Designing a nanobody against a Klebsiella OmpA family protein

The target is an OmpA family protein from Klebsiella, possibly a single domain of it. The binder is a 116-residue nanobody.

Target: LALRKKKRAGGGGFTGITHSRLEGHTDNYGEDSYNEALSLKRANSVADAWAEGAHVPRSNLVTRGLGKKYPIASNDTAAGRAENRRVTVVISTP

Starting nanobody: QVQLVESGGGLVQPGGRLRLSCAASGFTSDDYEVQWYRQSPGTERELVAAIDILNGRTDYGDSVKGRFTISRDNAKTTVYLEMNSLKPEDTATYYCSAAYLFGTYWGRGTQVTVSS

Predicted structure:
């Protein structure tokens, strides 16, 4: 799945720099457990590529597989399903 | 760097068929998706088909389901769109696309014209 960048508002001022979190997502095709595993695998693939390309310690990148739990578009159309197949980057300041 | 290059477009009669190719290079992982879009003058781009390069799962827009087939070669460097039972409304510029890491990449497009 393709990386889709998303900066989350908020986060506020905390005690220094925190890890970036990558969240994998799928469309509604398949079983929940399959999609959670798939989305986690995709988040890890993106995190690995990011750490290598940006020379960032991999341990600074936290990954999660959220499967099909949080659609951002309709799963009734191919365009909506493509939008749901994403990896998002959640950036917050401490 | 990442490049996507389409080929195979042309003029074809209604009911005919064509096969488009998208040559993909510069990806550092097989874990990505290639999509075919099309656009006619005066319209918005329409998603036609998608394929997951790693696991081969496909998806199709309703207007082409059953008529078009997306696939990839064994080396995972070329994505194909087999277009059967072509209709005048399939006339468009066809683009392959992939979102990869922080970018969305597009080919230059290949023209498909379905006309008698």
């Amino acid at each position: 799945l393709a990386l889709r960048k998303k900066k989350r508002a908020g986060g506020g001022g905390f005690t220094g720099i925190t890890h970036s979190r990558l969240e994998g997502h799928t469309d509604n095709y398949g079983e929940d457990s399959y999609n959670e595993a798939l989305s986690l695998k995709r988040a890890n693939s993106v995190a690995d590529a990011w750490a290598e390309g940006a020379h960032v310690p991999r341990s600074n990148l936290v990954t999660r597989g959220l499967g099909k739990k949080y659609p951002i578009a309709s799963n009734d159309t191919a365009a909506g399903r493509a939008e749901n197949r994403r990896v998002t980057v959640v950036i917050s300041t401490p | 760097q990442v490049q996507l290059v389409e080929s195979g477009g042309g003029l074809v009669q209604p009911g005919g068929r064509l096969r488009l190719s998208c040559a993909a290079s510069g990806f550092t992982s097989d874990d990505y998706e290639v999509q075919w879009y099309r656009q006619s003058p005066g319209t918005e781009r329409e998603l036609v088909a998608a394929i997951d390069i790693l696991n081969g799962r496909t998806d199709y827009g309703d207007s082409v389901k059953g008529r078009f087939t997306i696939s990839r070669d064994n080396a995972k460097t070329t994505v194909y769109l087999e277009m059967n039972s072509l209709k005048p409304e399939d006339t468009a510029t066809y683009y392959c696309s992939a979102a990869y890491l922080f970018g969305t990449y597009w080919g230059r497009g290949t023209q498909v014209t379905v006309s008698s």

The site spans a helical face of the target (K41, R42, S45, A49, W50), a neighbouring strand (A2, L3) and a charged patch (D27, R81, R85). Numbering runs sequentially along each chain, rather than by an antibody scheme. Every structure, and every verdict on binding, is computed rather than measured. Each mutant is built from and compared with the current lead, initially the starting nanobody.

Q: Binder D31, in CDR1, forms salt bridges with target K41 and R42 and a hydrogen bond with S45. Suppose we introduce D31W. What happens to binding?

A: Probably little change, and the lead stays. Tryptophan rests against the same three residues, so packing may make up for the lost polar bonds.

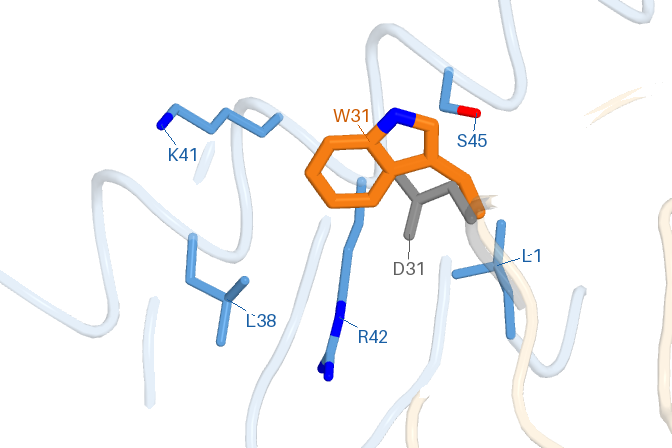
D31W beside target K41, R42 and S45, with the old side chain gray, the new one orange and target residues blue. Only one of the repeated predictions is pictured each time, with dashes for its possible hydrogen bonds; the description keeps to bonds found in a majority of the models.

Q: Binder D52 pairs with target R42, L54 grazes K41, A99 touches A2, and F102 lies against L3 and W50. Does combining D52G, L54I, A99I and F102Q compromise recognition?

A: Yes, predicted recognition falls sharply. I99 adds contact with target L1, but glycine drops the salt bridge and glutamine only brushes L3. Either loss could be responsible.

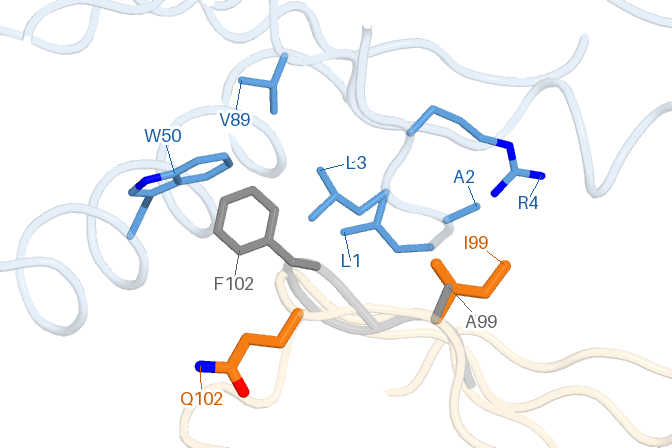
A99I and F102Q near target L1, A2, L3 and W50.

Q: Binder E33, in CDR1, forms a salt bridge with target R85. True or false: E33T would cost some binding.

A: True, and the predicted loss is large. Threonine touches target L1 instead. Short and neutral, it cannot replace the charge pair, which likely anchors this region.

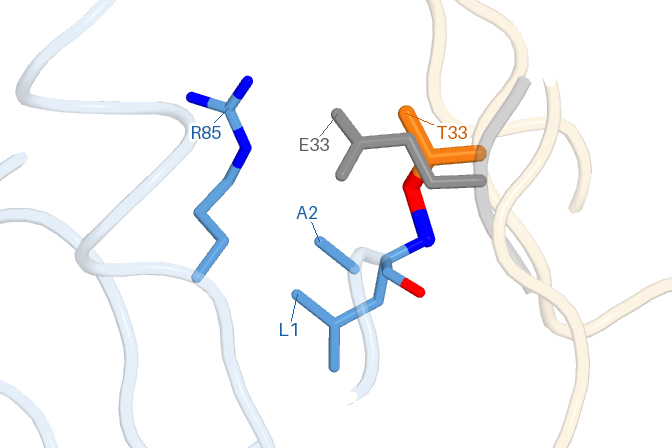
E33T with target L1, A2 and R85.

Q: Binder Y32 and L54 skim target L1 and K41, respectively, while E33 pairs with R85 and D59 with R81 and R85. What if we make Y32M, E33W, L54Q and D59Y?

A: Binding would probably weaken greatly, and no reliable binding arrangement emerges. Removing both acids that face the target's arginines is a plausible cause.

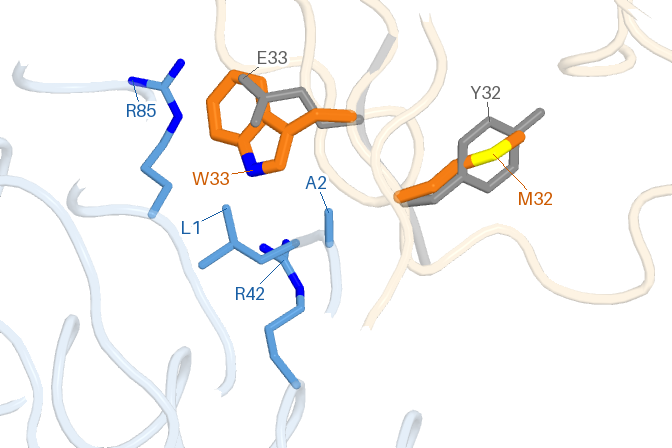
E33W and Y32M, overlaid on the lead's pose near target L1, R42 and R85.

Q: Binder R57 pairs with target D27 and rests on Y29. In CDR3, A99 touches target A2, L101 meets V46 and A49, and F102 meets L3 and W50. Do R57W, A99F, L101I and F102I together compromise recognition?

A: Yes, severely, by prediction. W57 moves to target Y34 and L38, and I102 to K5. The lost D27 salt bridge and W50 contact may both matter.

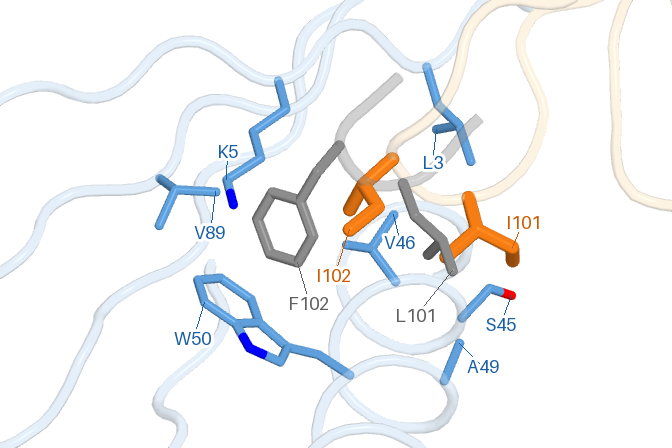
L101I and F102I near target L3, K5, A49 and W50.

Q: Binder E33 pairs with target R85, which A50 grazes. Binder N55 brushes target Y34, L38 and R42, and F102 covers L3 and W50. True or false: E33R, A50Y, N55D and F102W together would cost binding.

A: True, modelled binding drops steeply, and the nanobody shifts. W102 keeps the hydrophobic contacts, but R33 gives up the salt bridge and sits near target R42, where like charges probably repel.

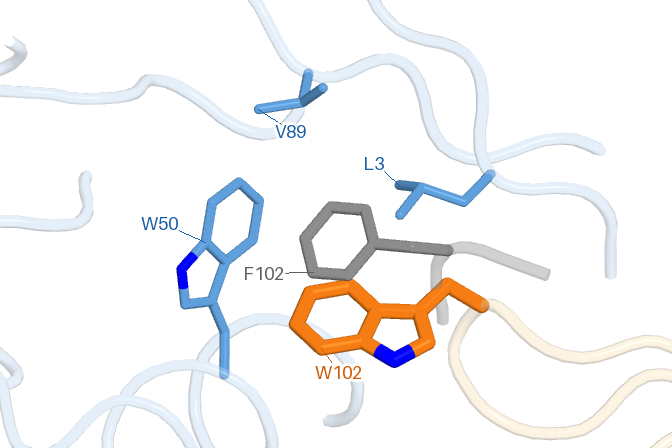
F102W with target L3, W50 and V89.

Q: Binder Q35 only just reaches target A82. How would Q35S affect binding?

A: Hardly any change is expected, and the lead stays. Serine makes no lasting contact, suggesting that the original touch contributes little.

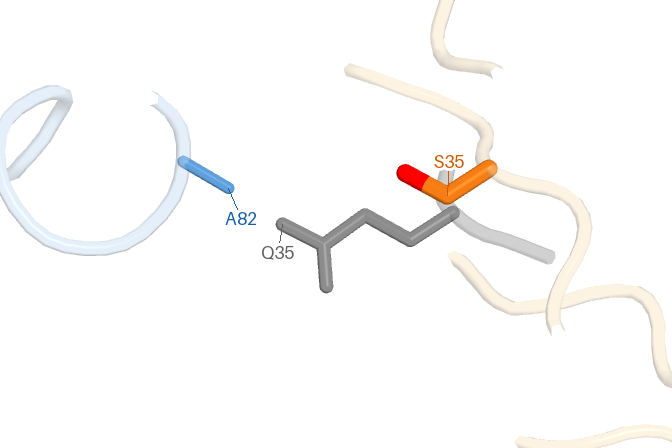
Q35S near target A82.

Q: Binder Y100, in CDR3, has no stable target contact. Does Y100F compromise recognition?

A: Yes, predicted recognition weakens. Phenylalanine lacks only the hydroxyl and just grazes target L1. The contacts do not explain the decline.

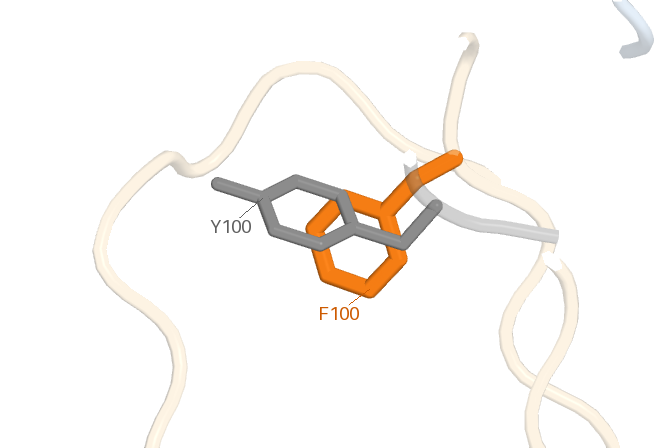
Y100F, with the old binder overlaid on the new pose and no target residue close enough to draw.

Q: Binder E33 is the acidic partner of target R85. True or false: E33K would cost some binding.

A: True, computed binding falls drastically, with no dependable pose. Lysine would bring positive charge toward an arginine. Together with E33T, this argues for an acid here.

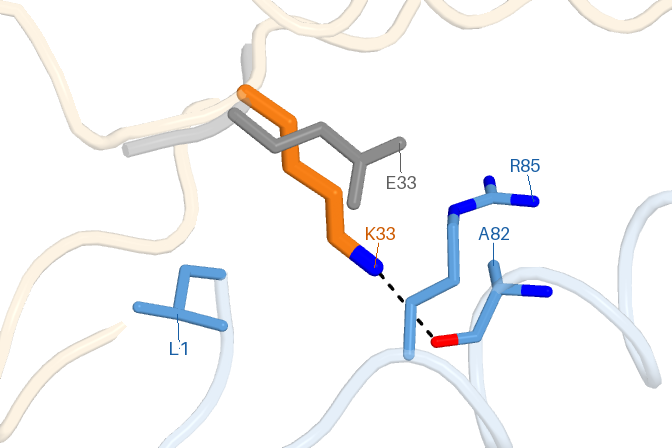
E33K near target L1, A82 and R85.

Q: Binder F102 nestles against target L3 and W50. Suppose it is trimmed by F102A. What happens?

A: Binding would probably weaken. Alanine loses both contacts, and binder D31 lets go of target S45. The ring seems to supply hydrophobic bulk that steadies the wider interface.

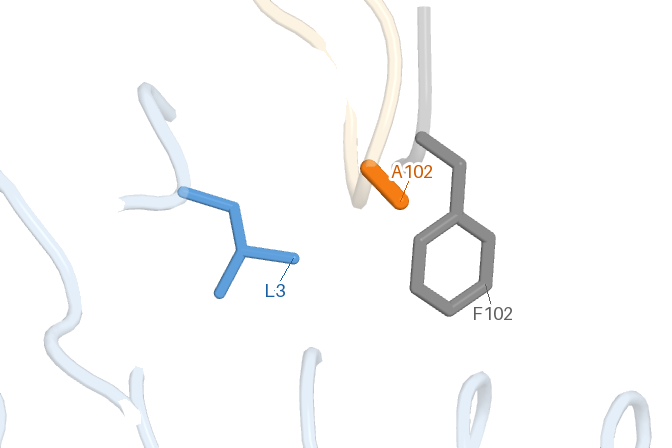
F102A near target L3, with the old binder overlaid on the new pose.

Q: Binder L101 lies on target V46 and A49. Does L101K compromise recognition?

A: Yes, recognition is predicted to suffer. Lysine keeps only target A49, and its charge probably suits this nonpolar surface poorly.

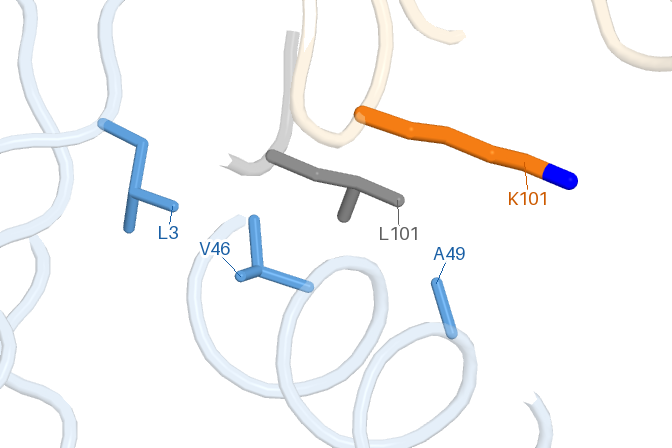
L101K with target L3, V46 and A49.

Q: Binder S29 and G103 make no stable target contact, A99 touches target A2, and L101 meets V46 and A49. True or false: S29T, A99S, L101V and G103K together would cost binding.

A: False, predicted binding improves, and this mutant becomes the current lead. S99 forms a backbone-to-backbone hydrogen bond with target L1, V101 sits on A49 and W50, and binder L54 settles against target K41. T29 and K103 stay clear. CDR3 may fit better, though no single substitution can take the credit.

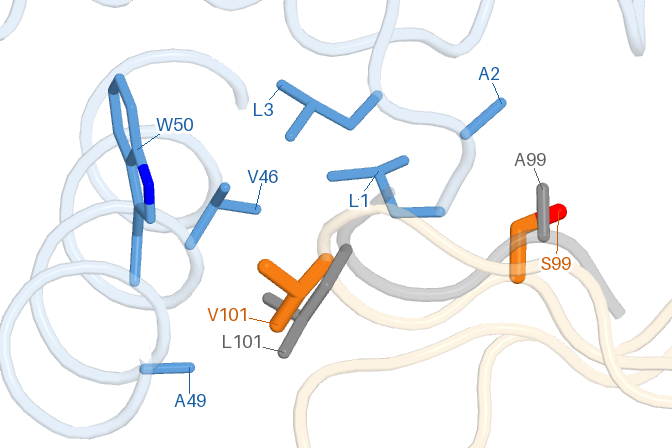
L101V and A99S near target L1, A2, A49 and W50.

Q: Binder N55, in CDR2, lightly touches target Y34, L38 and R42. What would N55W do to binding?

A: It would probably weaken. Tryptophan packs against target L38 and K41, but binder L54 loses K41 and S99 loses A2. The rigid ring may disturb the surrounding fit.

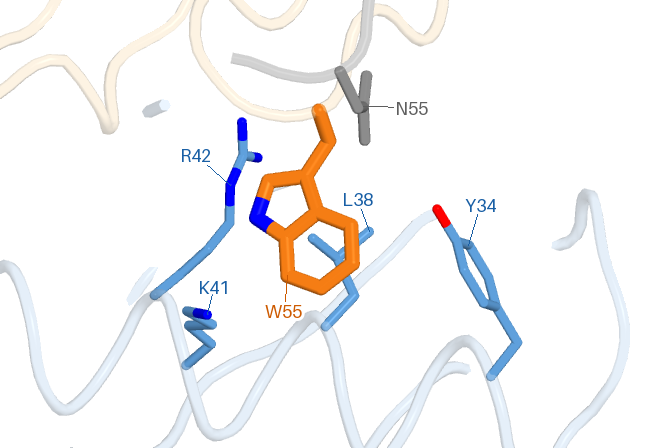
N55W with target Y34, L38, K41 and R42.

Q: Binder Y32 skims target L1. Does Y32I compromise recognition?

A: No, predicted recognition is about the same, and the lead stays. Isoleucine makes no persistent contact, so this position looks peripheral.

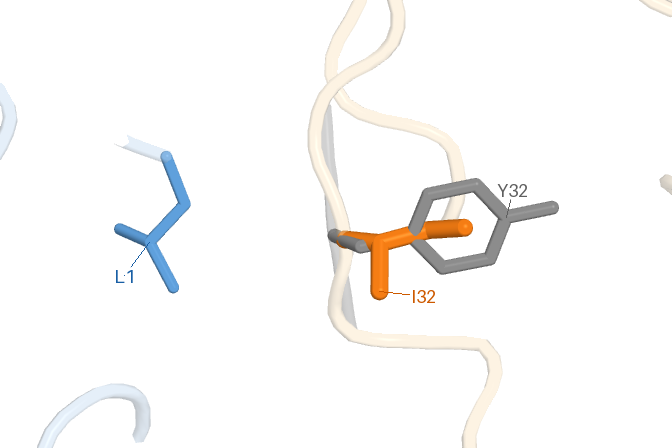
Y32I near target L1.

Q: Binder D52 pairs with target R42, L54 rests on K41, S99 meets L1 and A2, and Y100 brushes L1 and A49. True or false: D52E, L54F, S99N and Y100D together would cost binding.

A: True, heavily so in the model. E52 keeps the salt bridge, but binder D31 loses its own to target R42, and V101 leaves W50. Several small misfits may add up.

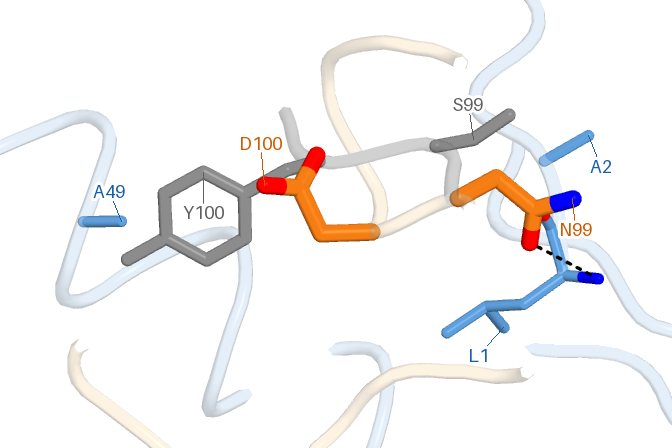
S99N and Y100D near target L1, A2 and A49.

Q: Binder L54 leans on target K41. Suppose we introduce L54Y. How does binding respond?

A: It is expected to weaken. Tyrosine reaches target K41 and R42, while binder S99 loses A2 and V101 loses W50. Extra bulk here may unseat CDR3.

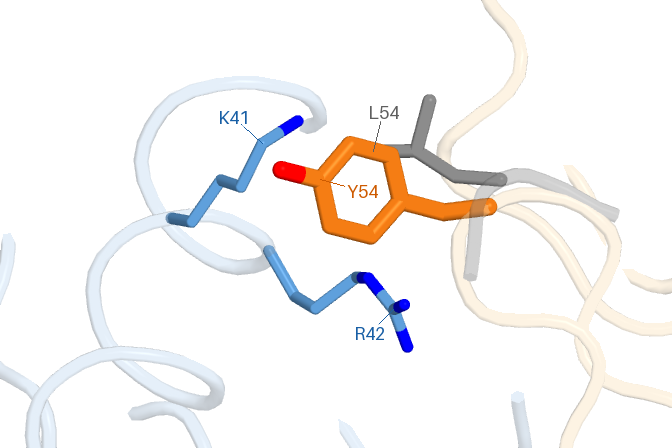
L54Y with target K41 and R42.

Q: Binder D31 engages target K41, R42 and S45, E33 pairs with R85, D59 with R81 and R85, and F102 contacts L3, K5 and W50. Do D31L, E33Y, D59E and F102D together compromise recognition?

A: Yes, predicted recognition drops sharply, and no convincing pose is found. Losing the E33 acid and the F102 ring, each costly alone, could account for it.

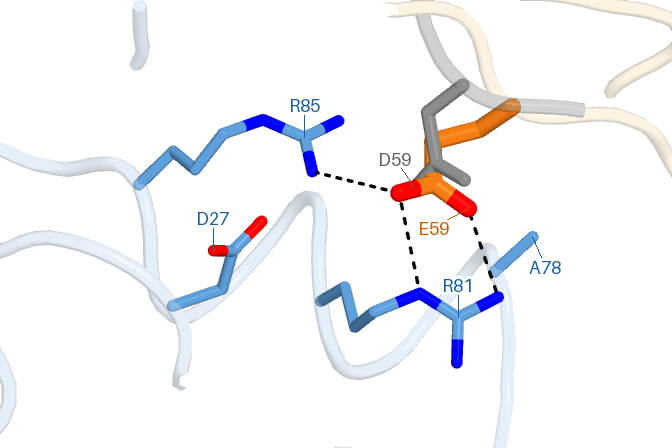
D59E near target D27, R81 and R85.

Q: Binder D52 pairs with target R42, Y100 brushes L1 and A49, V101 sits on A49 and W50, and K103 has no stable contact. True or false: D52N, Y100D, V101L and K103G together would cost binding.

A: True, the computed loss is large. N52 only grazes target R42, and L101 moves to L1, R42 and V46. Since L101 and G103 merely restore starting residues, D52N and Y100D are the likelier causes.

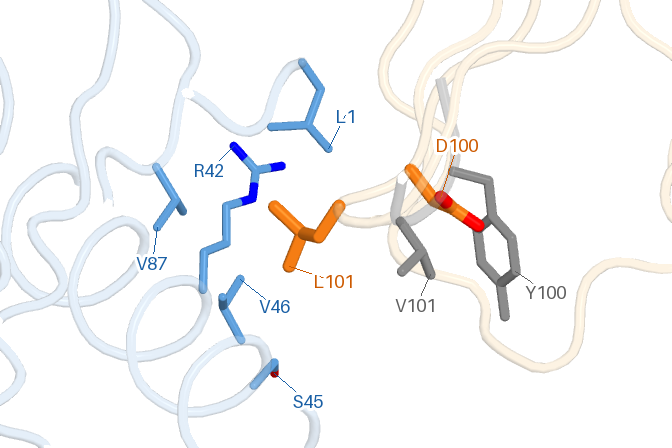
V101L and Y100D near target L1, R42 and V46, with the old binder overlaid on the new pose.

Q: Binder N55 sits at the edge of target Y34, L38 and R42. Suppose we introduce N55R. What happens to binding?

A: It would likely improve, and this mutant becomes the current lead. Arginine packs against target L38, perhaps fitting more easily than tryptophan because it is flexible. Yet it lies near the like-charged R42, and binder D31 loses its salt bridge to that residue, so the contacts only partly explain the gain.

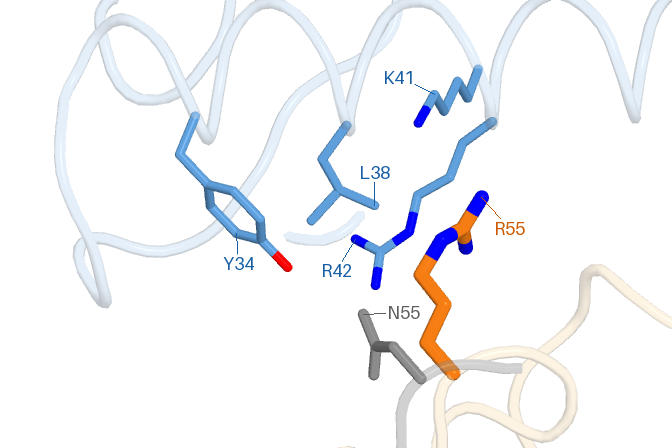
N55R with target Y34, L38, K41 and R42.

The best design overall carries S29T, N55R, A99S, L101V and G103K. It is predicted to bind better than the start, with a confidently modelled interface.

Final nanobody: QVQLVESGGGLVQPGGRLRLSCAASGFTTDDYEVQWYRQSPGTERELVAAIDILRGRTDYGDSVKGRFTISRDNAKTTVYLEMNSLKPEDTATYYCSASYVFKTYWGRGTQVTVSS

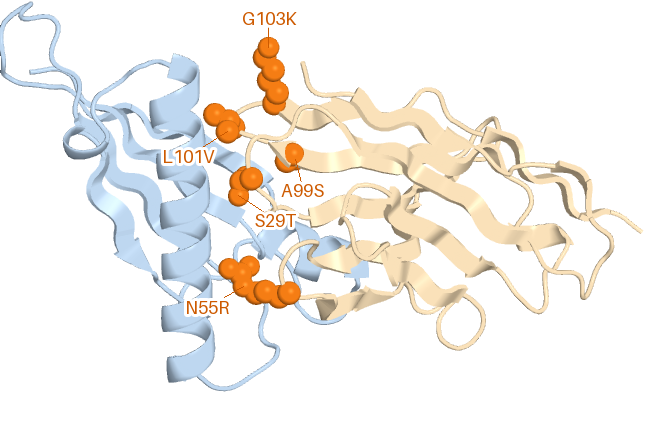
The final complex, with the target pale blue, the binder pale orange and side chains that differ from the start as orange spheres.

For this target, the predictions favor acids facing its arginines and hydrophobic side chains on the patch around L3, A49 and W50. The clearest need is binder E33, paired with target R85. Binder D52 pairs with target R42, D59 with R81 and R85, and R57 with D27. These look worth keeping, although they were only changed in combinations.

In the binder's CDR3, the predictions favor a large hydrophobic ring at 102, a nonpolar residue such as valine at 101, and tyrosine at 100. In CDR2, they favor arginine at 55, against target L38. Binder positions 31, 32 and 35 each tolerate the single substitution tried. The changes to avoid are a neutral or positive residue at 33, lysine at 101, a tiny side chain at 102, and bulky rings at 54 or 55, which gain local contacts while losing others.